The target was the UPF0262 protein DA69_07860. Its binding site was an almost entirely helical surface, on which acidic and basic side chains lay among aromatic and aliphatic ones.

Target sequence: MSATHKLTAIEIDNASLPAATAEIEHERRVAIFDLVEQNRFVPEGAAGGPYALKLSSQDNRLAFEITGPDFSRTHVLSLTPMKTVIRDYGLICESYYEALRGSSPSQIESVDMGRRGLHNEGAALLKARLEGKVEMDQETARRLFTLVCALYRRG

The starting binder was a nanobody: QVQLVESGGGLVRPGGSLRLSCAASGSVSRIYLEGWYRQAPGKQRELVARIIDEGDTAYADSVKGRFTISRDNAKNAVYLQMNSLKPEDTAVYYCNALKSKWSFEPYWGQGTQVTVSS

Predicted starting complex, target first:
């Protein structure tokens, strides 16, 4: 197994996205850093990486432009099947943050369990949407899902 | 990019005190919260204390009144003052930080051993 099946660069086409607050820009930057730091990302038909990914959005669709050595492919996904889980993940992350401000440890754990469940659900949906196009391990799918949420969050 | 290093653990007798430190480097000055967790052998990691940027704090019931969390933003450091230590406080203590509200996992330090015994 070649160790080159990984993303090493991720770029967001900001012109295709709504203007982001400073907080949203931070969320995007953190999500990109976490994803690039460690991942397994295997585009269908690629002989090997490393890969660069450019993300852009038009209406409710997200374009994944993937480039690597002698490889270039763009996949466009409708996010309609994921709208509810994207919204709900954003909401529960805010609830988790608010719980940390003054809730008991048991209440914080309860919200955190829900947050982890929604995150896993969103990752699984994204992984399924990319089946046959890009193979990813579960941790990579989770981190990519976080980035997708950060692209569509309004402050 | 973000590195957390704990220090200040050690061996202490029951009733004694320790002060744990967690130093952070990189971009942690923009994190949303920092906290301390502990893990005793054979047990799950549990929350001990948490501090939020406005100075709001939360503590596990088992440590309320004995432990105090504090933060020094100028040094990017978080402290846990542990007083009236009991043998059941024996554990590896970890600090953590959330890099953002949507991060799946907190960033963890390596841990520092605290042992309370006669």
């Amino acid at each position: 197994m070649s160790a080159t099946h990984k993303l090493t660069a991720i770029e967001i086409d900001n012109a295709s996205l709504p203007a982001a607050t400073a907080e949203i820009e931070h969320e995007r930057r953190v999500a990109i850093f976490d994803l690039v730091e460690q991942n397994r990302f295997v585009p269908e038909g690629a002989a090997g990486g490393p890969y660069a990914l450019k993300l852009s959005s038009q209406d409710n669709r997200l374009a994944f432009e993937i480039t690597g050595p002698d490889f270039s492919r763009t996949h466009v996904l409708s996010l309609t099947p994921m709208k509810t889980v994207i919204r709900d993940y954003g909401l529960i992350c805010e609830s988790y943050y608010e719980a940390l401000r003054g809730s008991s440890p048991s209440q914080i754990e309860s919200v955190d369990m829900g947050r982890r469940g929604l995150h896993n659900e969103g990752a699984a949906l994204l992984k399924a949407r990319l089946e046959g196009k890009v193979e990813m391990d579960q941790e990579t799918a989770r981190r990519l899902f976080t980035l997708v949420c950060a692209l569509y969050r309004r402050g | 990019q973000v590195q957390l290093v704990e220090s200040g653990g050690g061996l202490v007798r029951p009733g004694g005190s320790l002060r744990l430190s967690c130093a952070a480097s990189g971009s942690v000055s923009r994190i949303y919260l920092e906290g301390w967790y502990r893990q005793a052998p054979g047990k799950q990691r549990e929350l001990v204390a948490r501090i939020i940027d406005e100075g709001d704090t939360a503590y596990a019931d088992s440590v309320k009144g004995r432990f105090t969390i504090s933060r020094d933003n100028a040094k990017n450091a978080v402290y846990l003052q542990m007083n009236s230590l009991k043998p059941e406080d024996t554990a590896v203590y970890y600090c953590n930080a959330l890099k953002s509200k949507w991060s799946f996992e907190p960033y963890w330090g390596q841990g520092t051993q605290v042992t309370v015994s006669s």

All structures and binding outcomes described here were computed, not measured. Each design was compared with the template, the best sequence up to that point, which changed only where stated. Numbering is sequential along each chain and follows no antibody scheme.

The first design, p.Ala58Asn in CDR2, had higher predicted affinity than the starting nanobody and became the template. Alanine had made no consistent contact, whereas the longer asparagine just reached target Leu100 and Ile108. Binder Tyr107 also gained a hydrogen bond to target Asp34, so the benefit may have been partly indirect.

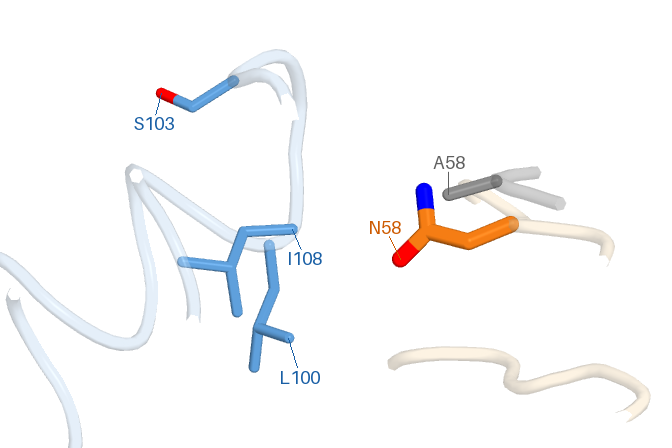
The p.Ala58Asn replacement beside target Leu100, Ser103 and Ile108, with the old side chain gray, the new one orange and target residues blue. Throughout, dashed lines are the polar contacts of just the one model drawn; a bond that most other predictions lack is treated as absent in the text.

In CDR3, p.Phe104Gln raised predicted affinity and was carried forward. Phenylalanine had rested against target Arg116, His119 and Arg142. Glutamine kept the first two contacts, lay against target Arg115, and hydrogen-bonded to that residue's backbone and to target Tyr89. This polar patch appeared better served by an amide, which can donate and accept hydrogen bonds, than by a nonpolar ring.

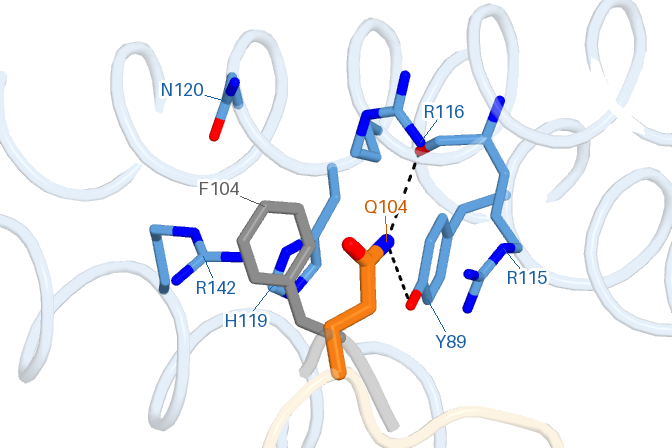
The p.Phe104Gln replacement among target Tyr89, Arg115, Arg116, His119 and Arg142.

With p.Lys101Pro, also in CDR3, predicted affinity was much lower. Lysine had formed a salt bridge with target Glu94, leaned on target Tyr97 and bonded through its backbone to target Glu27. The variant could not be placed reliably, but proline has neither a charge nor a backbone NH, which plausibly contributed.

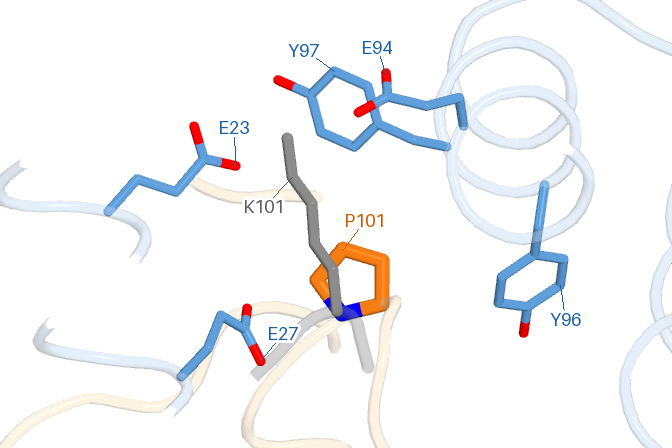
The p.Lys101Pro replacement near target Glu27, Glu94 and Tyr97.

Combining p.Arg30Ser in CDR1 with p.Lys101Pro gave far lower predicted affinity. The template's arginine had paired with target Glu23 and touched target His26, and a short, neutral serine could not reproduce that ion pair. No dependable complex emerged, however, and since proline alone had been so damaging, the serine's effect remained unknown.

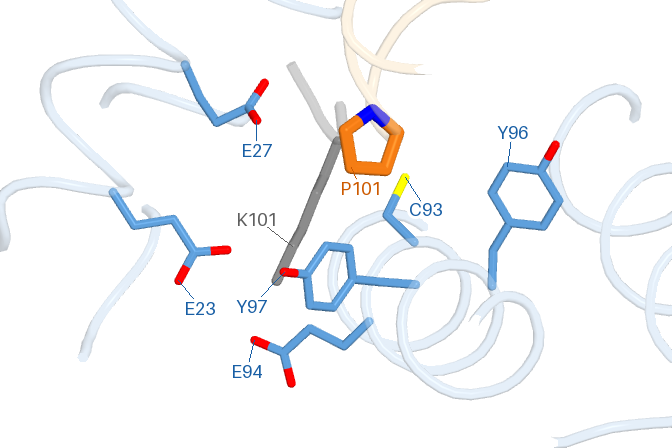
Target Glu27, Cys93, Glu94 and Tyr97 around p.Lys101Pro.

The CDR3 replacement p.Trp102Leu lowered predicted affinity. Leucine preserved the backbone hydrogen bonds to target Glu27 and Tyr89 and the packing against target Cys93, Cys149 and Ala150, but no longer reached target Arg153. It probably filled this largely nonpolar patch less completely than the broad indole. Binder Glu54 also lost its contacts with target Tyr97 and Arg101.

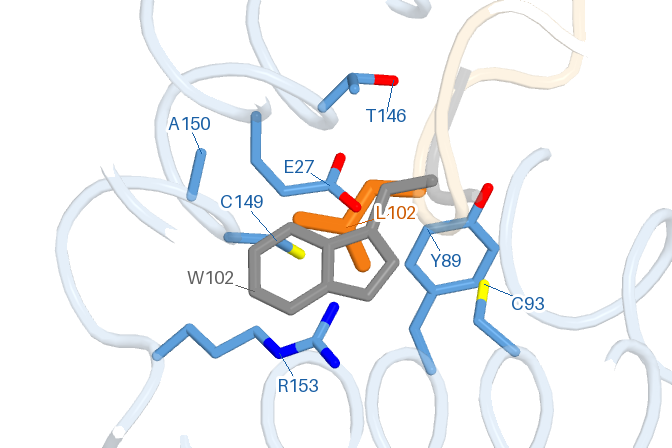
The p.Trp102Leu replacement among target Tyr89, Cys93, Cys149, Ala150 and Arg153.

Predicted affinity fell sharply when p.Leu33Met in CDR1 accompanied p.Ser100Thr in CDR3. The leucine had made a nonpolar contact with target Leu100, while the serine had hydrogen-bonded to target Glu27 beside target Val30. Methionine's flexibility or threonine's extra methyl group may have disturbed the fit, but the binding geometry was uncertain and neither could be singled out.

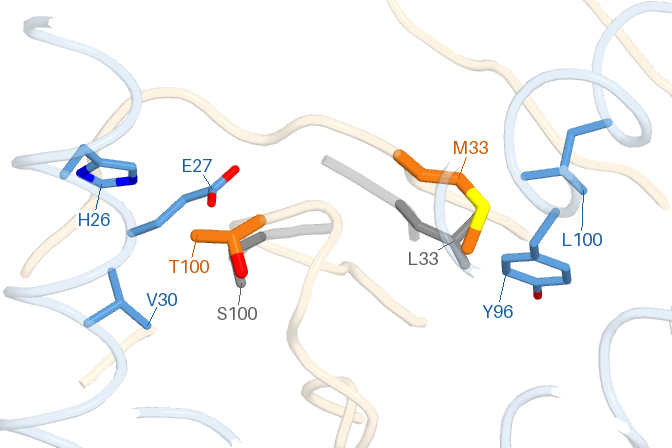
The p.Leu33Met and p.Ser100Thr replacements with target Glu27, Val30 and Leu100.

The design carrying p.Asp53Asn in CDR2 had lower predicted affinity. Aspartate had hydrogen-bonded to target Tyr97, which the neutral amide only grazed, and binder Tyr107 lost its packing against target Phe33. Whether either loss caused the decline was unclear.

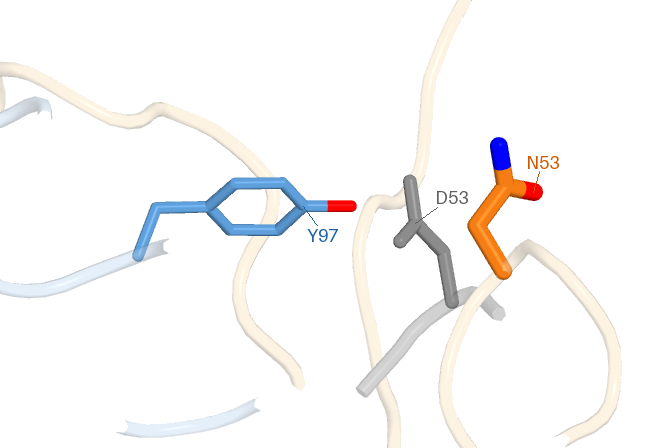
The p.Asp53Asn replacement next to target Tyr97.

At the end of CDR3, p.Tyr107Leu reduced predicted affinity. Tyrosine had both packed against target Phe33 and hydrogen-bonded to target Asp34, whereas leucine held no lasting contact. These adjacent aromatic and acidic residues seemed to suit a side chain offering a ring and a hydroxyl together.

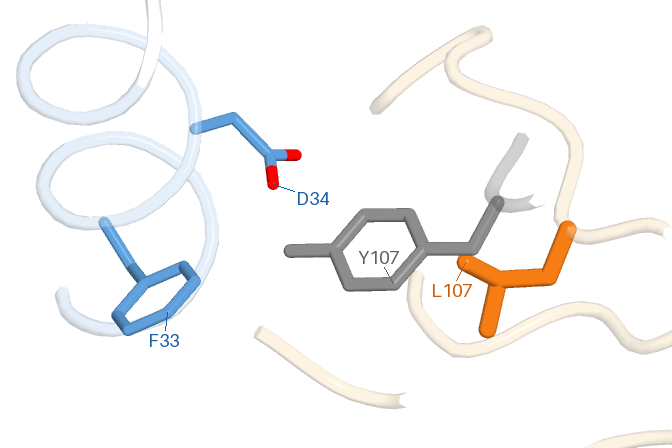
Target Phe33 and Asp34 beside p.Tyr107Leu.

Predicted affinity was essentially unchanged by p.Asp53Phe, and the template was retained. The hydrogen bond to target Tyr97 now came from the backbone at this position, and binder Tyr32 added another from its own backbone. A negative charge was therefore apparently dispensable here, perhaps because these bonds compensated in a way not seen with asparagine.

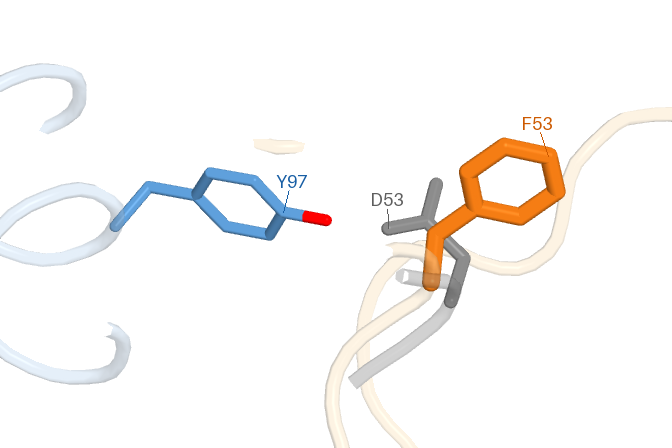
The p.Asp53Phe replacement next to target Tyr97.

Together, p.Arg30Asn in CDR1 and p.Ile52Val in CDR2 made predicted affinity much lower. The first removed the charge that had paired with target Glu23, and the second shortened a side chain lying against target Tyr97, Leu100 and Arg101. Either might have mattered, but they were not separated, and the modelled placement was too uncertain to interpret.

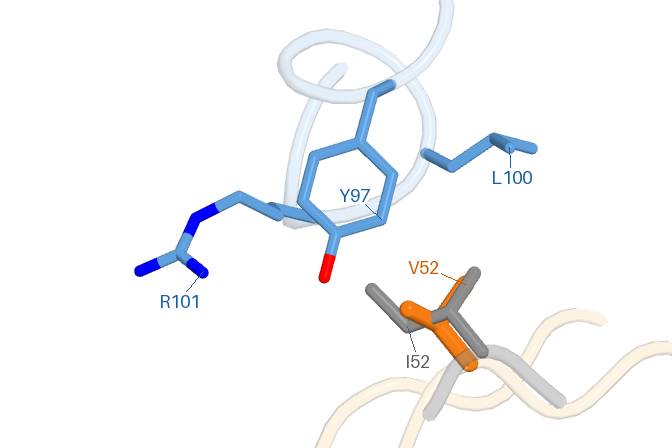
The p.Ile52Val replacement, overlaid on the template's pose, with target Tyr97, Leu100 and Arg101.

In CDR1, p.Tyr32Trp produced a large drop in predicted affinity. Both rings lay against target Tyr97, although tryptophan is bulkier and lacks the hydroxyl. Elsewhere, binder Glu54 stopped packing against that tyrosine and binder Trp102 reached target Ile24. These small changes did not explain so large an effect.

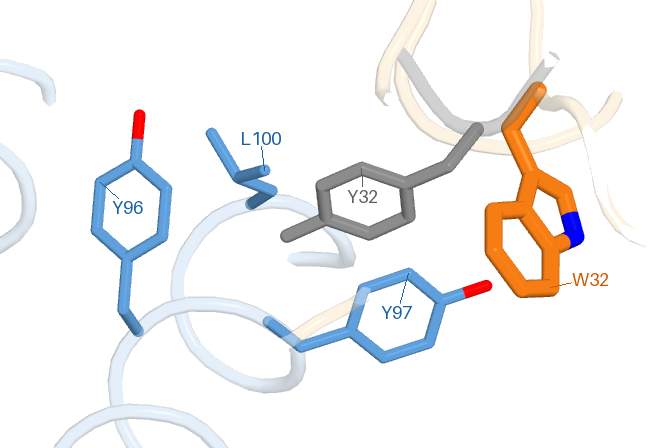
The p.Tyr32Trp replacement near target Tyr96, Tyr97 and Leu100.

The pairing of p.Asp56Thr in CDR2 with p.Lys99Leu in CDR3 gave higher predicted affinity, and both entered the template. Threonine touched target Arg101, as aspartate had. Leucine kept lysine's backbone hydrogen bond to target His26 and its contact with target Val30, and extended the packing to target Phe33. A nonpolar side chain plausibly suited these last two residues, although the gain could not be assigned to either replacement alone.

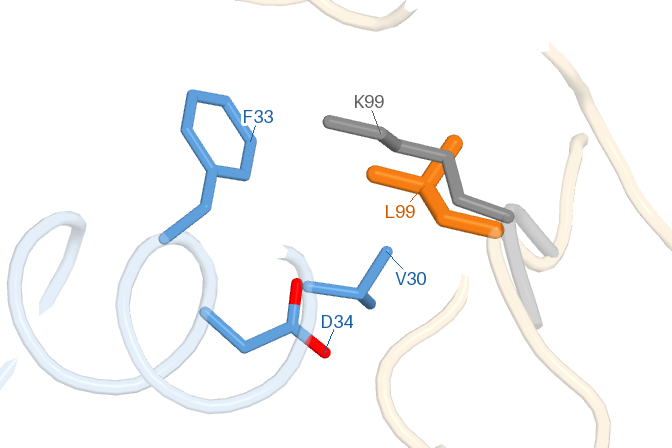
The p.Lys99Leu replacement beside target Val30, Phe33 and Asp34.

On this template, p.Lys101Pro lowered predicted affinity. Proline only brushed target Glu27, Cys93 and Arg115. The backbone bond to target Glu27, the salt bridge to target Glu94 and the packing against target Tyr97 were all absent, supporting the earlier interpretation.

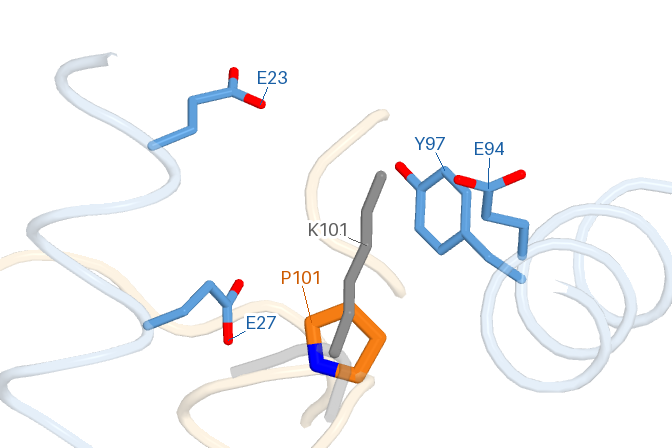
Target Glu23, Glu27, Glu94 and Tyr97 around p.Lys101Pro.

At the same position, p.Lys101Tyr also gave lower predicted affinity. The ring lay against target Cys93, Glu94 and Tyr97, and the backbone bonded to target Arg115 instead of Glu27. Neighbouring binder Trp102 lost its own backbone bond to that glutamate. The added packing apparently could not make up for these bonds and the salt bridge.

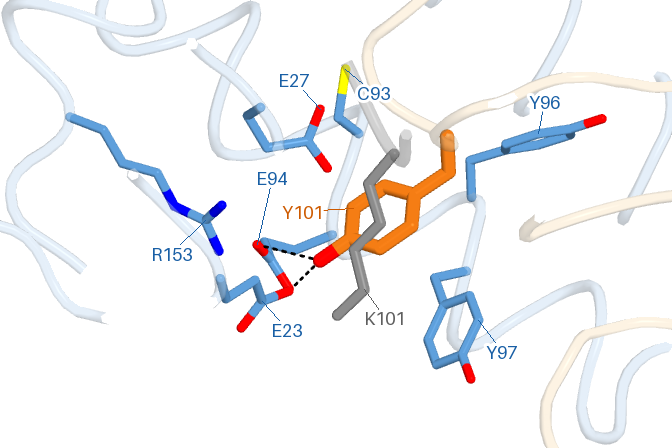
The p.Lys101Tyr replacement among target Glu27, Cys93, Glu94 and Tyr97.

A design with both p.Trp102Glu and p.Ser103Val in CDR3 fell below the template in predicted affinity. Glutamate formed a salt bridge with target Arg153 but gave up tryptophan's contacts with target Glu27, Cys149 and Ala150. Valine exchanged serine's hydrogen bond to target Asp34 for packing against target Val30, Ala31, Asp34 and Thr146. A charge in the nonpolar patch, the missing hydroxyl, or both may have been responsible.

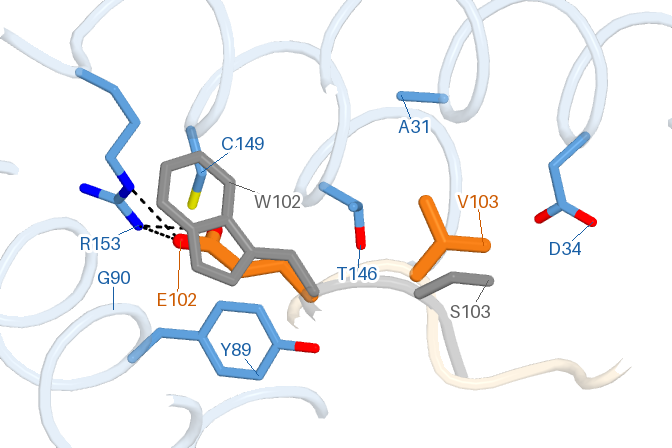
The p.Trp102Glu and p.Ser103Val replacements with target Ala31, Asp34, Tyr89, Thr146, Cys149 and Arg153.

With p.Gln104Glu, predicted affinity was lower. Glutamate gained salt bridges to target Arg116 and Arg142 and a hydrogen bond to target His119, but lost the bonds to target Tyr89 and the Arg115 backbone. Phenylalanine had lacked these too, suggesting that glutamine's hydrogen bonding, including its ability to donate, mattered more than complementary charge.

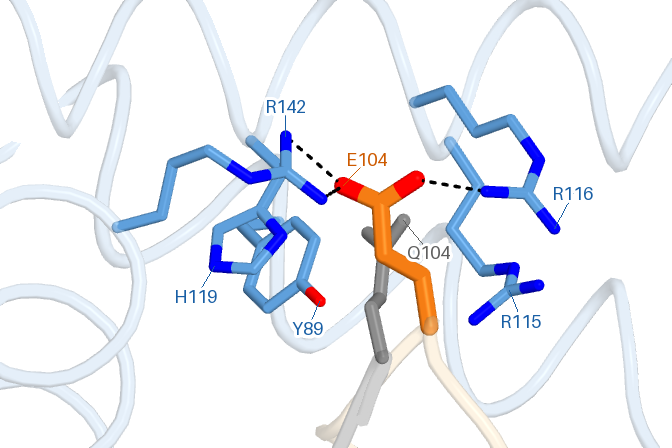
The p.Gln104Glu replacement among target Tyr89, Arg115, Arg116, His119 and Arg142.

The best design overall combined p.Asp56Thr, p.Ala58Asn, p.Lys99Leu and p.Phe104Gln. Its interface was modelled with confidence, and its predicted affinity was much higher than that of the starting nanobody.

Final sequence: QVQLVESGGGLVRPGGSLRLSCAASGSVSRIYLEGWYRQAPGKQRELVARIIDEGTTNYADSVKGRFTISRDNAKNAVYLQMNSLKPEDTAVYYCNALLSKWSQEPYWGQGTQVTVSS

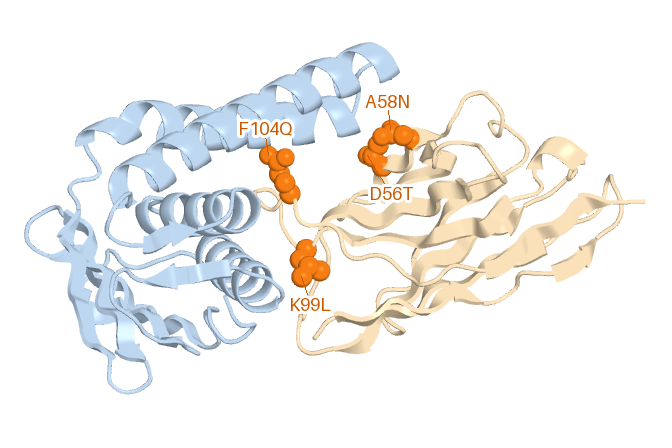
The final complex, with the target pale blue, the binder pale orange and side chains that differ from the start as orange spheres.

Taken together, the predictions favored an interface centred on CDR3. The binder fared best with lysine at 101 opposite target Glu94, a large aromatic at 102 spanning target Cys93 and Arg153, a neutral amide at 104 bonding to target Tyr89 and Arg115, and tyrosine at 107 beside target Phe33 and Asp34. Asparagine was preferred to alanine at binder position 58, while binder Thr56 and Leu99 were supported only as a pair. Binder Arg30, Leu33, Ile52, Ser100 and Ser103 appeared worth keeping, although each was changed only in combination. The predictions argued against giving the binder proline or tyrosine at 101, leucine at 102 or 107, tryptophan at 32 or asparagine at 53, and against trading existing hydrogen bonds and packing for new salt bridges to the target's arginines.